# An antibody Fv against ribosomal protein bS6

The target was bS6, a protein of the small ribosomal subunit, from a candidate division WOR-3 bacterium. Its site lay mainly on β-strands, which offered backbone hydrogen bonds and a mixture of charged and hydrophobic side chains.

Target sequence: MRNYEMVVILDTALADTDRDSLIGKLKNIIEKKGKLQAMEIWGKRELAYEINHRKEGFYVIFNFEAPPETINELKQEIRMNKSYLRELIVRK

Starting Fv: VH: EVQLVESGGGLVQPGGSLRLSCAASGFTVLIYRIHWVRQAPGKGLEWVASISLLLGEISYADSVKGRFTISADTSKNTAYLQMNSLRAEDTAVYYCARESYTENSYSDDDNSIGMLYWGQGTLVTVSS VL: DIQMTQSPSSLSASVGDRVTITCRASQSISSYLAWYQQKPGKAPKLLIYSASSLLSGVPSRFSGSRSGTDFTLTISSLQPEDFATYYCQQIYSSLYTFGQGTKVEIK

Folding the sequences together gives this model.
């Protein structure tokens, strides 16, 4: 079990319910073998560079404890859906 | 859990330089915005500078612009304040603080709650 | 730049008194206003965010309100541990300006 911080940037064009569903999927992946310690919703912010013709992104930060295999599952989920503009996962 | 520890304060002559450190634990300085806030003896709080590596944003108060430089080193999980051309009016306790956000969205825009976590401060005295 | 004008600069009060501190922004900052308490020799402590939201663990005798660019911190019944200096701070712009502070002293 290791401690991580994850930044996820979501497409601002998502409906609120679709955004909540994607956040929920990430929370479920973490909670399968780990523990979500905190989640912060930073909201819409201007991107430093355009991503998929977007100038803004919706920022969510996850603080969690999980085994390393959870990181692979999170990356796979995020790669499979274009509504995730970007992710960053850092070990604490 | 979340902790900030300032160091590097001391006595320095006018025109001198000093580098303050803000060692962080329980979070990464790569992701969270760090602020420097100072308080002259018997005076109020004055925001000095902030850095967000994640967002690529650095800001300074007009009173220190051009003399102070904020930076952060992710390998040491530490933020710094390089203070040059120091003046008597720079004498203060210097705090570092971390910005925090709500766990629930109450706005689509900025959900900042302010500076939740603070260090205990380090004293800088600028005197002949 | 956004100026935060806090008043009064100091006040004297007795335990049990209702205390009101005001803070006026020089322009609209929406509700991006925080209130801090600071005791001598200590770092400031966040009390209220978003103008009126109480941080978990802060006593319910503290409340905040907004009317346009005017913000108010109220302590409904002053307790001995509430003698401190209080600061407002705008967190709307990238300059994070504090008010000048209000010292609450025992009468």
């Amino acid at each position: 079990m290791r401690n991580y911080e994850m930044v996820v940037i979501l497409d601002t064009a998502l409906a609120d319910t679709d955004r909540d569903s994607l956040i929920g999927k990430l929370k479920n992946i973490i909670e399968k073998k780990g523990k979500l310690q905190a989640m912060e919703i930073w909201g819409k912010r201007e991107l430093a560079y355009e991503i998929n013709h977007r100038k803004e992104g919706f920022y969510v930060i996850f603080n969690f404890e999980a085994p390393p295999e959870t990181i692979n599952e999170l990356k796979q989920e995020i790669r499979m859906n274009k509504s995730y503009l970007r992710e960053l996962i850092v070990r604490k | 859990e979340v902790q900030l520890v300032e160091s590097g304060g001391g006595l320095v002559q006018p025109g001198g330089s000093l580098r303050l450190s803000c060692a962080a634990s329980g979070f990464t300085v790569l992701i969270y915005r760090i602020h420097w806030v100072r308080q002259a003896p018997g005076k109020g709080l004055e925001w000095v500078a902030s850095i967000s590596l994640l967002l690529g944003e650095i800001s300074y108060a007009d009173s220190v612009k051009g003399r102070f430089t904020i930076s952060a080193d992710t390998s040491k999980n530490t933020a710094y304040l390089q203070m040059n051309s120091l003046r008597a009016e720079d004498t203060a306790v210097y705090y570092c603080a971390r910005e925090s956000y709500t766990e629930n969205s109450y706005s689509d825009d900025d959900n900042s709650i302010g500076m939740l976590y603070w260090g205990q401060g380090t004293l800088v005295t600028v005197s002949s | 730049d956004i100026q935060m004008t806090q008043s009064p600069s100091s006040l004297s009060a007795s335990v049990g008194d209702r205390v009101t501190i005001t803070c006026r922004a020089s322009q609209s900052i929406s509700s991006y206003l925080a209130w801090y308490q600071q005791k001598p020799g200590k770092a400031p402590k966040l009390l209220i965010y978003s103008a009126s939201s109480l941080l978990s663990g802060v006593p319910s005798r503290f409340s905040g309100s907004r009317s346009g660019t005017d913000f108010t911190l109220t302590i409904s019944s002053l307790q001995p541990e509430d003698f401190a200096t209080y600061y407002c701070q705008q967190i709307y712009s990238s300059l994070y300006t504090f008010g000048q502070g209000t010292k609450v002293e025992i009468k």

The prefixes H: and L: denote the binder's heavy and light chains, and unprefixed residues belong to the target. Numbering is sequential along each chain. All structures and changes in binding were computed rather than measured. Each step edited the reference, the best design up to that point, and was compared with it.

## CDR-H1 and CDR-H3 along the strands

Step 1 put valine in place of H:Tyr32, and predicted binding weakened greatly. This CDR-H1 tyrosine had packed against Glu5, Glu40, Trp42 and Ile61 and hydrogen-bonded to Glu40 and Asn63. The variant could not be placed reliably on the target, probably because valine has neither the ring's reach nor its hydroxyl.

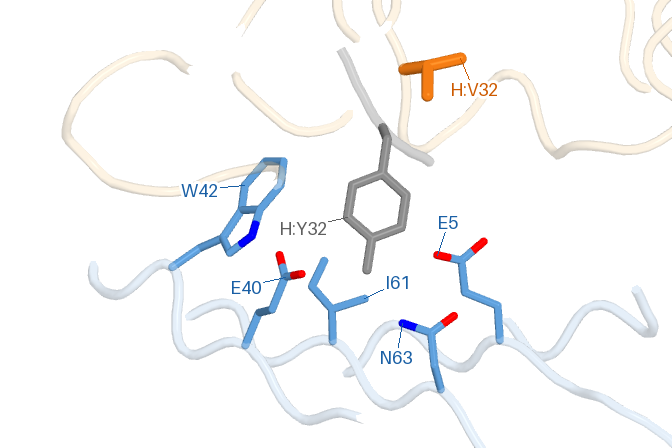
Valine in place of H:Tyr32 near Glu40, Trp42 and Asn63, with the old side chain gray, the new one orange and target residues blue. Each close-up shows one of several predicted models, with close polar atoms joined by dashes; the text goes by what most predictions agree on, which may be fewer bonds.

The step 2 variant, with lysine in place of H:Gly26 and phenylalanine in place of H:Tyr101, looked neither better nor worse than the reference in the prediction and was set aside. Position 26 only grazed Glu5 and Lys92, before and after. In CDR-H3, phenylalanine kept the backbone bond to Glu40 and the packing on Glu40, Trp42 and Arg45, but lost the hydrogen bond to Arg45. The hydroxyl therefore seemed dispensable.

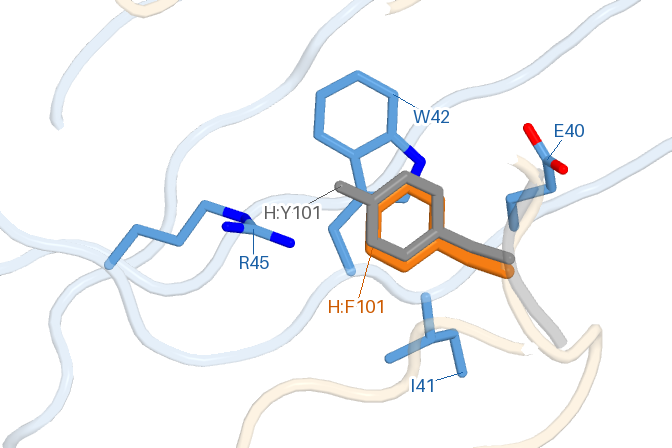
Phenylalanine in place of H:Tyr101, with Glu40, Trp42 and Arg45.

Computationally, the step 3 binder, carrying tyrosine in place of H:Phe27 and aspartate in place of H:Ser100, bound far less favorably than the reference. No dependable pose emerged. H:Phe27 had only brushed Glu5 and Lys92, and H:Ser100 only Glu40. A new negative charge beside Glu40 may have been repelled, but the two edits could not be separated.

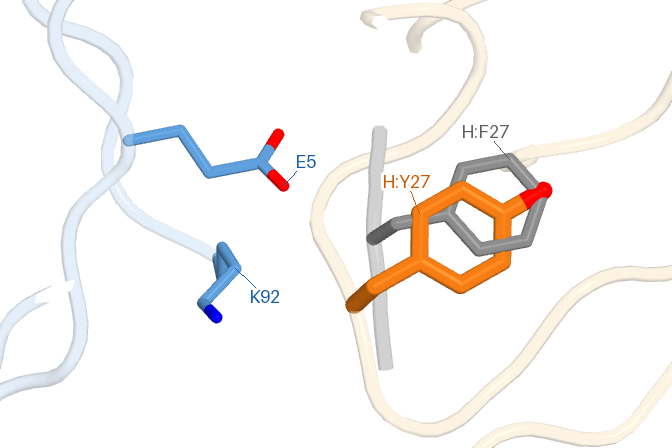
Tyrosine in place of H:Phe27, overlaid on the reference pose near Glu5 and Lys92.

Step 4 examined glutamine in place of H:Gly26 with arginine in place of H:Thr28, both in CDR-H1. Predicted binding was essentially unaffected, and the reference stood. Glutamine stayed at the margin. Arginine kept the backbone bond to Glu5 and exchanged threonine's side-chain bond to it for packing on Val90, perhaps an even trade.

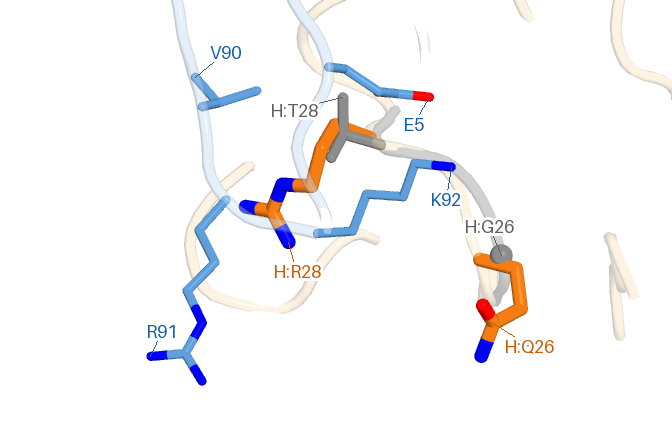
Arginine in place of H:Thr28 and glutamine in place of H:Gly26, with Glu5, Val90 and Lys92.

When step 5 introduced glutamine in place of H:Glu103, predicted binding stayed about the same, and the edit was not kept. Both side chains packed on Met39, while H:Thr28 picked up contact with Val90. The charge at this CDR-H3 position apparently mattered little, as would be expected against an uncharged methionine.

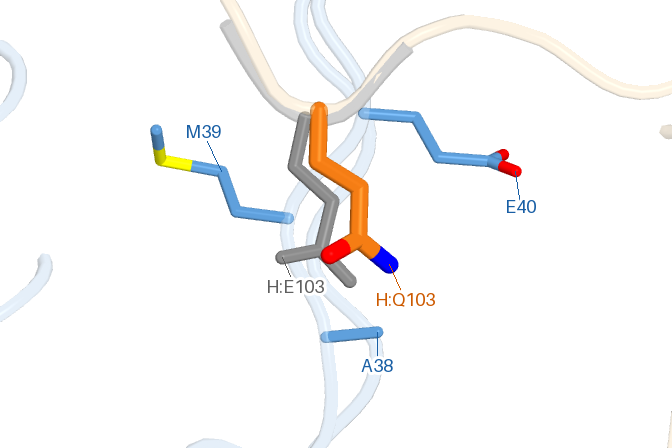
Glutamine in place of H:Glu103, with Ala38, Met39 and Glu40.

## The surface around Lys44 and Arg45

The step 6 variant, with histidine in place of H:Leu55, looked like a much worse binder in the prediction. The CDR-H2 leucine had rested against Arg45 and Tyr59, and with histidine the complex had no trustworthy pose. A polar ring may have been a poor partner for the tyrosine ring and the arginine's hydrocarbon stem.

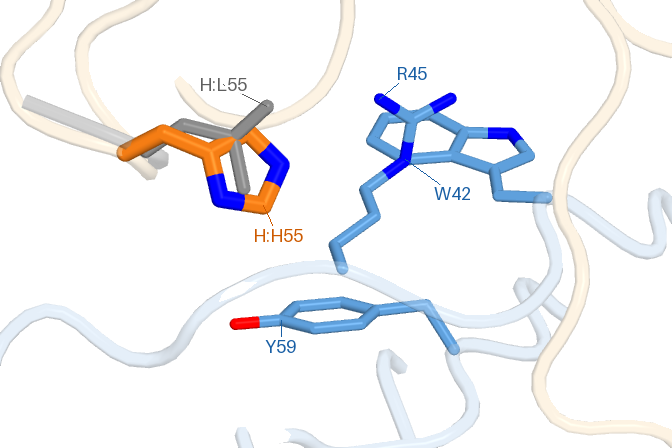
Histidine in place of H:Leu55, overlaid on the reference pose beside Trp42, Arg45 and Tyr59.

Computationally, the step 7 binder, carrying phenylalanine in place of H:Asp108, bound more favorably and became the reference. The CDR-H3 aspartate had packed on Lys44 and formed a salt bridge with Arg19, but lay near the like charge of Asp16. Phenylalanine kept the backbone bond to Lys44 and packed against Thr12, Arg19, Lys44 and Phe58. In addition, H:Tyr106 met Ile41 and H:Asp109 formed a salt bridge with Lys44. Broader packing and relief of repulsion probably outweighed the lost ion pair.

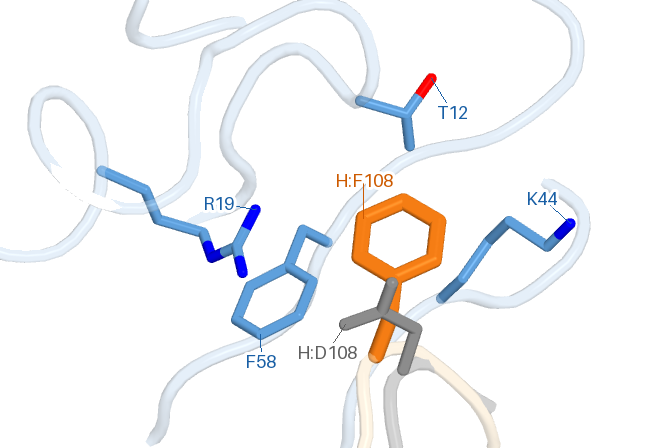
Phenylalanine in place of H:Asp108, with Thr12, Arg19, Lys44 and Phe58.

Step 8 examined aspartate in place of H:Ser100 with glutamate in place of H:Asp110. Predicted binding was sharply diminished, and no reliable pose was found. H:Asp110 had formed a salt bridge with Arg45, and glutamate offered the same charge on a longer arm. Aspartate at position 100, shared with step 3, was the likelier culprit, though it was never tried alone.

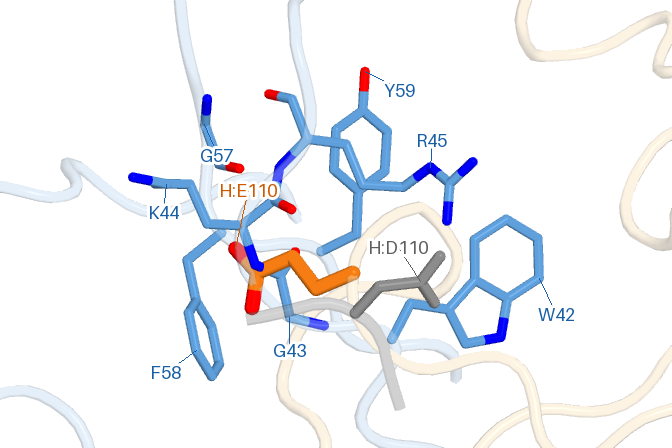
Glutamate in place of H:Asp110, overlaid on the reference pose near Trp42, Lys44 and Arg45.

When step 9 introduced phenylalanine in place of H:Leu54 and histidine in place of H:Ser100, predicted binding weakened greatly. The CDR-H2 leucine had fitted against Val7, Trp42 and Tyr59, and the serine had lain at the edge of Glu40. Either new ring could have crowded its surroundings, but without a credible pose the cause remained open.

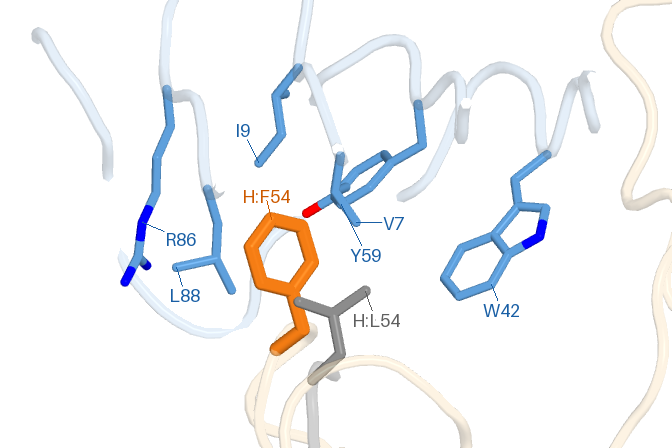
Phenylalanine in place of H:Leu54, with Val7, Trp42 and Tyr59.

The step 10 variant, with tryptophan in place of H:Ser107, looked far worse than the reference in the prediction. Serine had skimmed Phe58, and tryptophan merely skimmed Asp16. Although H:Asn111 gained packing on Ile41, the adjacent H:Phe108 lost its contacts with Thr12 and Arg19 and its backbone bond to Lys44. The bulky indole seemed to have dislodged its neighbor.

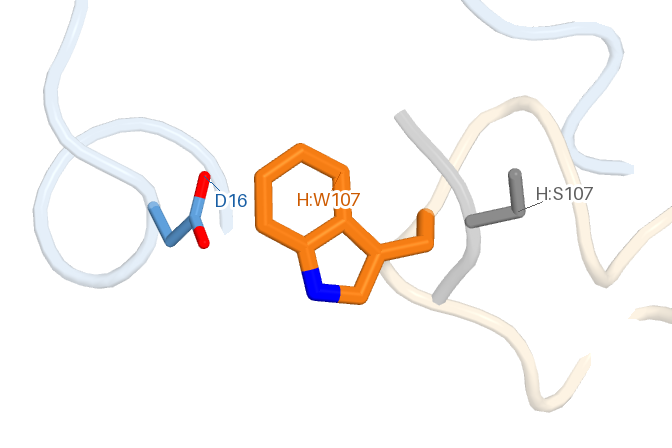
Tryptophan in place of H:Ser107, with Asp16.

Computationally, the step 11 binder, carrying leucine in place of both H:Arg33 and H:Asn111, bound much less favorably. Its pose was uncertain. The CDR-H1 arginine had sat near the like charge of Arg45, while the CDR-H3 asparagine had bonded to the backbones of Ile41 and Trp42. Leucine's side chain cannot hydrogen-bond to Ile41, which may have outweighed any relief of repulsion, although the arginine could also have had a structural role.

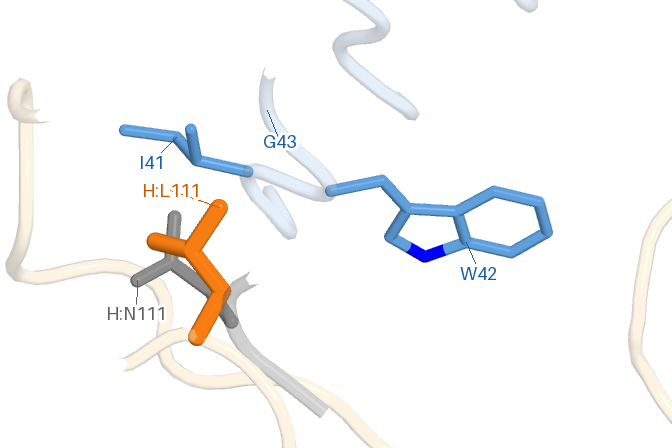
Leucine in place of H:Asn111, with Ile41, Trp42 and Gly43.

Step 12 examined asparagine in place of H:Asp110. Predicted binding was enhanced, and this variant became the reference. The salt bridge with Arg45 disappeared, leaving only light contact with Trp42 and Arg45, so the contacts did not explain the gain. Possibly a neutral amide cost less to withdraw from water than a carboxylate.

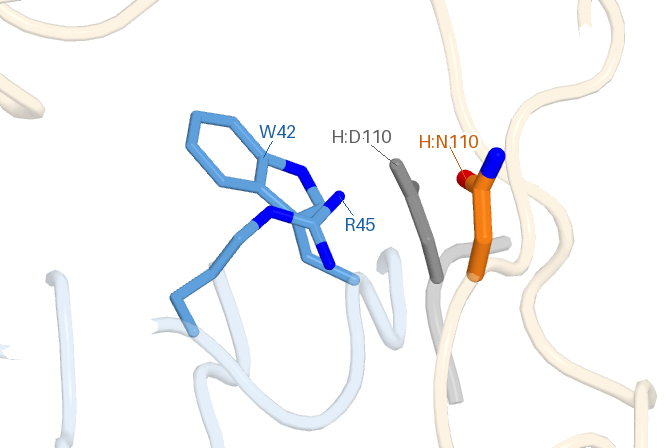
Asparagine in place of H:Asp110, with Trp42 and Arg45.

When step 13 introduced aspartate in place of H:Phe108, predicted binding weakened. This reversal of step 7 kept the backbone bond to Lys44 and restored both the Arg19 salt bridge and the unfavorable proximity to Asp16. The ring's packing disappeared, as did the salt bridge from H:Asp109 to Lys44. In both backgrounds, then, phenylalanine appeared to suit this patch better.

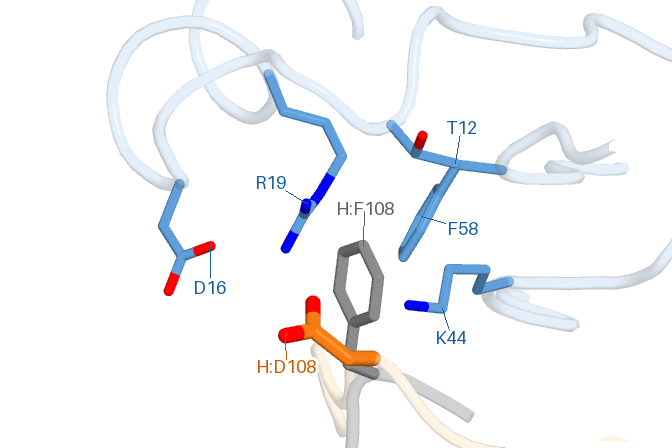
Aspartate in place of H:Phe108, with Thr12, Asp16, Arg19, Lys44 and Phe58.

## Around Trp42 and Glu5

The step 14 variant, with leucine in place of H:Gly26 and phenylalanine in place of H:Leu55, looked like a better binder in the prediction and became the reference. H:Leu26 only grazed Glu5, Asn63 and Lys92. H:Phe55 added Trp42 to the existing packing on Arg45 and Tyr59. Arg45 gained a salt bridge with H:Glu57 and lost its hydrogen bond to H:Tyr101, while H:Leu54 left Val7. A nonpolar ring plausibly suited this aromatic patch better than histidine had, but neither edit was tested alone.

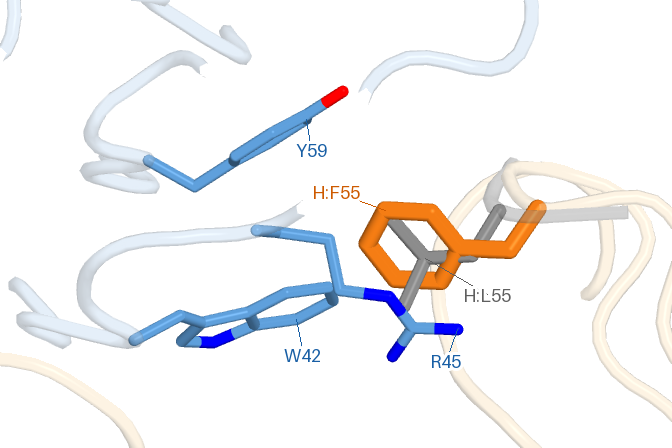
Phenylalanine in place of H:Leu55, with Trp42, Arg45 and Tyr59.

Computationally, the step 15 binder, carrying methionine in place of H:Phe55 and glutamine in place of H:Asp109, bound far less favorably. Methionine held Arg45 and Tyr59 but lost Trp42. Glutamine lay loosely by Trp42, Gly43 and Lys44, without aspartate's salt bridge or backbone bond to Lys44. Either loss could have mattered. New packing of H:Leu30 on Leu88 and H:Leu54 on Val7, and a restored bond from H:Tyr101 to Arg45, evidently did not compensate.

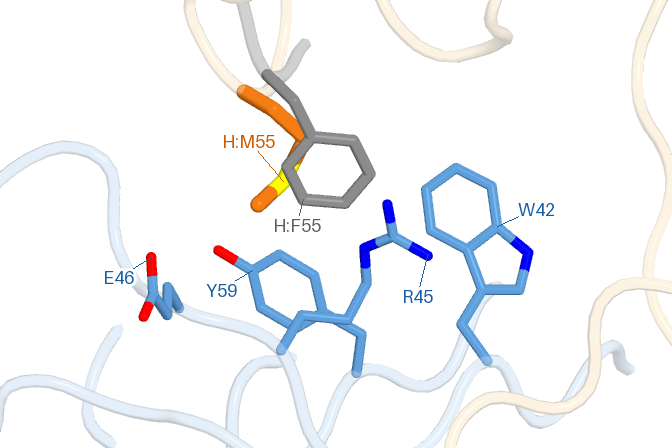
Methionine in place of H:Phe55, with Trp42, Arg45 and Tyr59.

Step 16 examined arginine in place of H:Ile31 with glycine in place of H:Ser100. Predicted binding was greatly diminished, leaving no reliable pose. The CDR-H1 isoleucine had packed on Glu5, Val7 and Trp42, a largely nonpolar spot where a long, charged side chain might fit badly. Glycine, near Glu40, might instead have loosened CDR-H3.

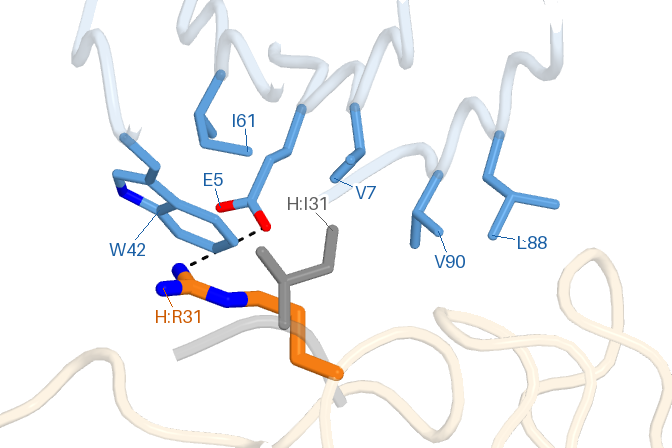
Arginine in place of H:Ile31, with Glu5, Val7 and Trp42.

When step 17 introduced arginine in place of H:Thr28 and isoleucine in place of H:Leu30, predicted binding weakened. Arginine again kept the backbone bond to Glu5 and reached Val90, giving up threonine's side-chain bond and packing on Glu5. Leucine had brushed Leu88 and Val90, whereas isoleucine brushed only Val90, and H:Tyr32 lost contact with Ile61. Since arginine had been tolerated in step 4, the isoleucine or the changed background may have shifted CDR-H1.

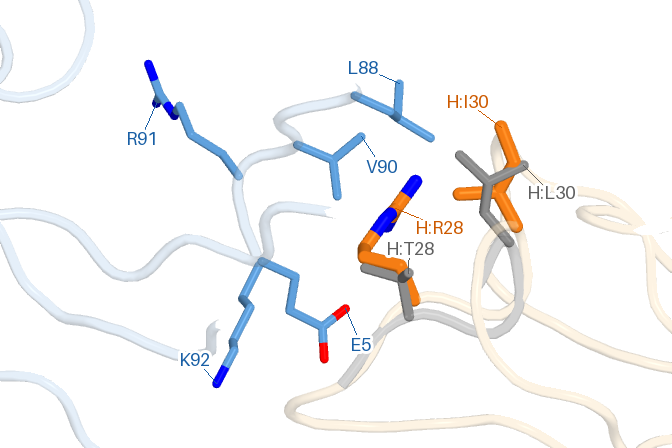
Arginine in place of H:Thr28 and isoleucine in place of H:Leu30, with Glu5, Leu88 and Val90.

The step 18 variant, with leucine in place of H:Tyr32, looked like a far worse binder in the prediction. Like valine, it gave no dependable pose. Leucine is longer, but still could not supply the hydrogen bonds to Glu40 and Asn63, or a flat ring against Trp42 and Ile61. Hydrophobicity alone seemed insufficient here.

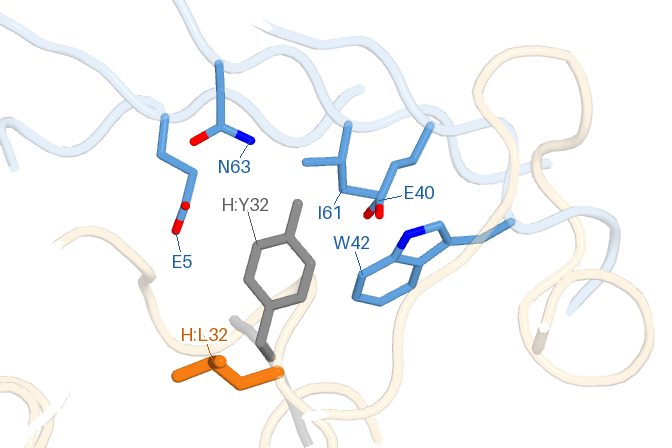
Leucine in place of H:Tyr32, overlaid on the reference pose near Glu40, Trp42 and Asn63.

## The interface as a whole

The best design was the step 14 variant, carrying H:Leu26, H:Phe55, H:Phe108 and H:Asn110. It was predicted to bind far better than the starting Fv, with a confidently modelled interface built on the heavy-chain loops.

Final Fv: VH: EVQLVESGGGLVQPGGSLRLSCAASLFTVLIYRIHWVRQAPGKGLEWVASISLLFGEISYADSVKGRFTISADTSKNTAYLQMNSLRAEDTAVYYCARESYTENSYSFDNNSIGMLYWGQGTLVTVSS VL: DIQMTQSPSSLSASVGDRVTITCRASQSISSYLAWYQQKPGKAPKLLIYSASSLLSGVPSRFSGSRSGTDFTLTISSLQPEDFATYYCQQIYSSLYTFGQGTKVEIK

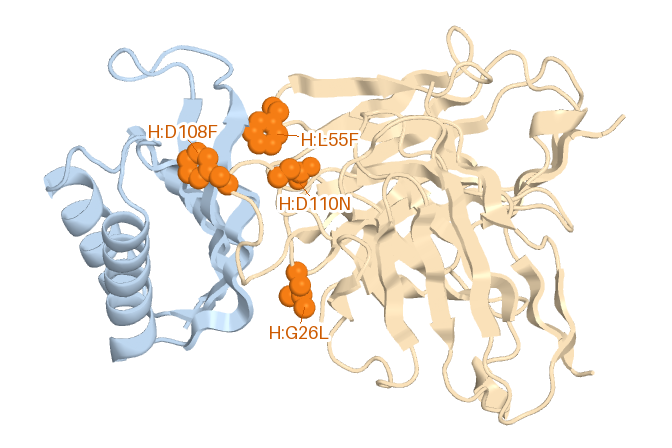
The whole final complex, with the target pale blue, the binder pale orange and side chains that differ from the start as orange spheres.

The predictions favored aromatic packing supported by hydrogen bonds along the target's strands. The clearest preferences were for tyrosine at H:32, bonding to Glu40 and Asn63, phenylalanine at H:108, against Thr12, Arg19, Lys44 and Phe58, and neutral asparagine over aspartate at H:110. Phenylalanine at H:55 was favored as part of a pair of edits.

The favored model also surrounded Trp42 with H:Ile31, H:Leu54 and the ring of H:Tyr101. It held the target's backbone through H:Thr102, H:Phe108, H:Asp109 and H:Asn111, and Glu5 through H:Thr28. Opposite charges paired H:Arg98 with Glu40, H:Asp109 with Lys44 and H:Glu57 with Arg45. Positions H:26 and H:103 appeared more forgiving.

The predictions argued against valine or leucine at H:32, histidine at H:55, tryptophan at H:107 and aspartate at H:108. They also favored leaving H:Ser100 alone, although it was only ever changed alongside another residue. A salt bridge was not automatically an asset on this target, since single edits at H:108 and H:110 each gave one up and improved predicted binding.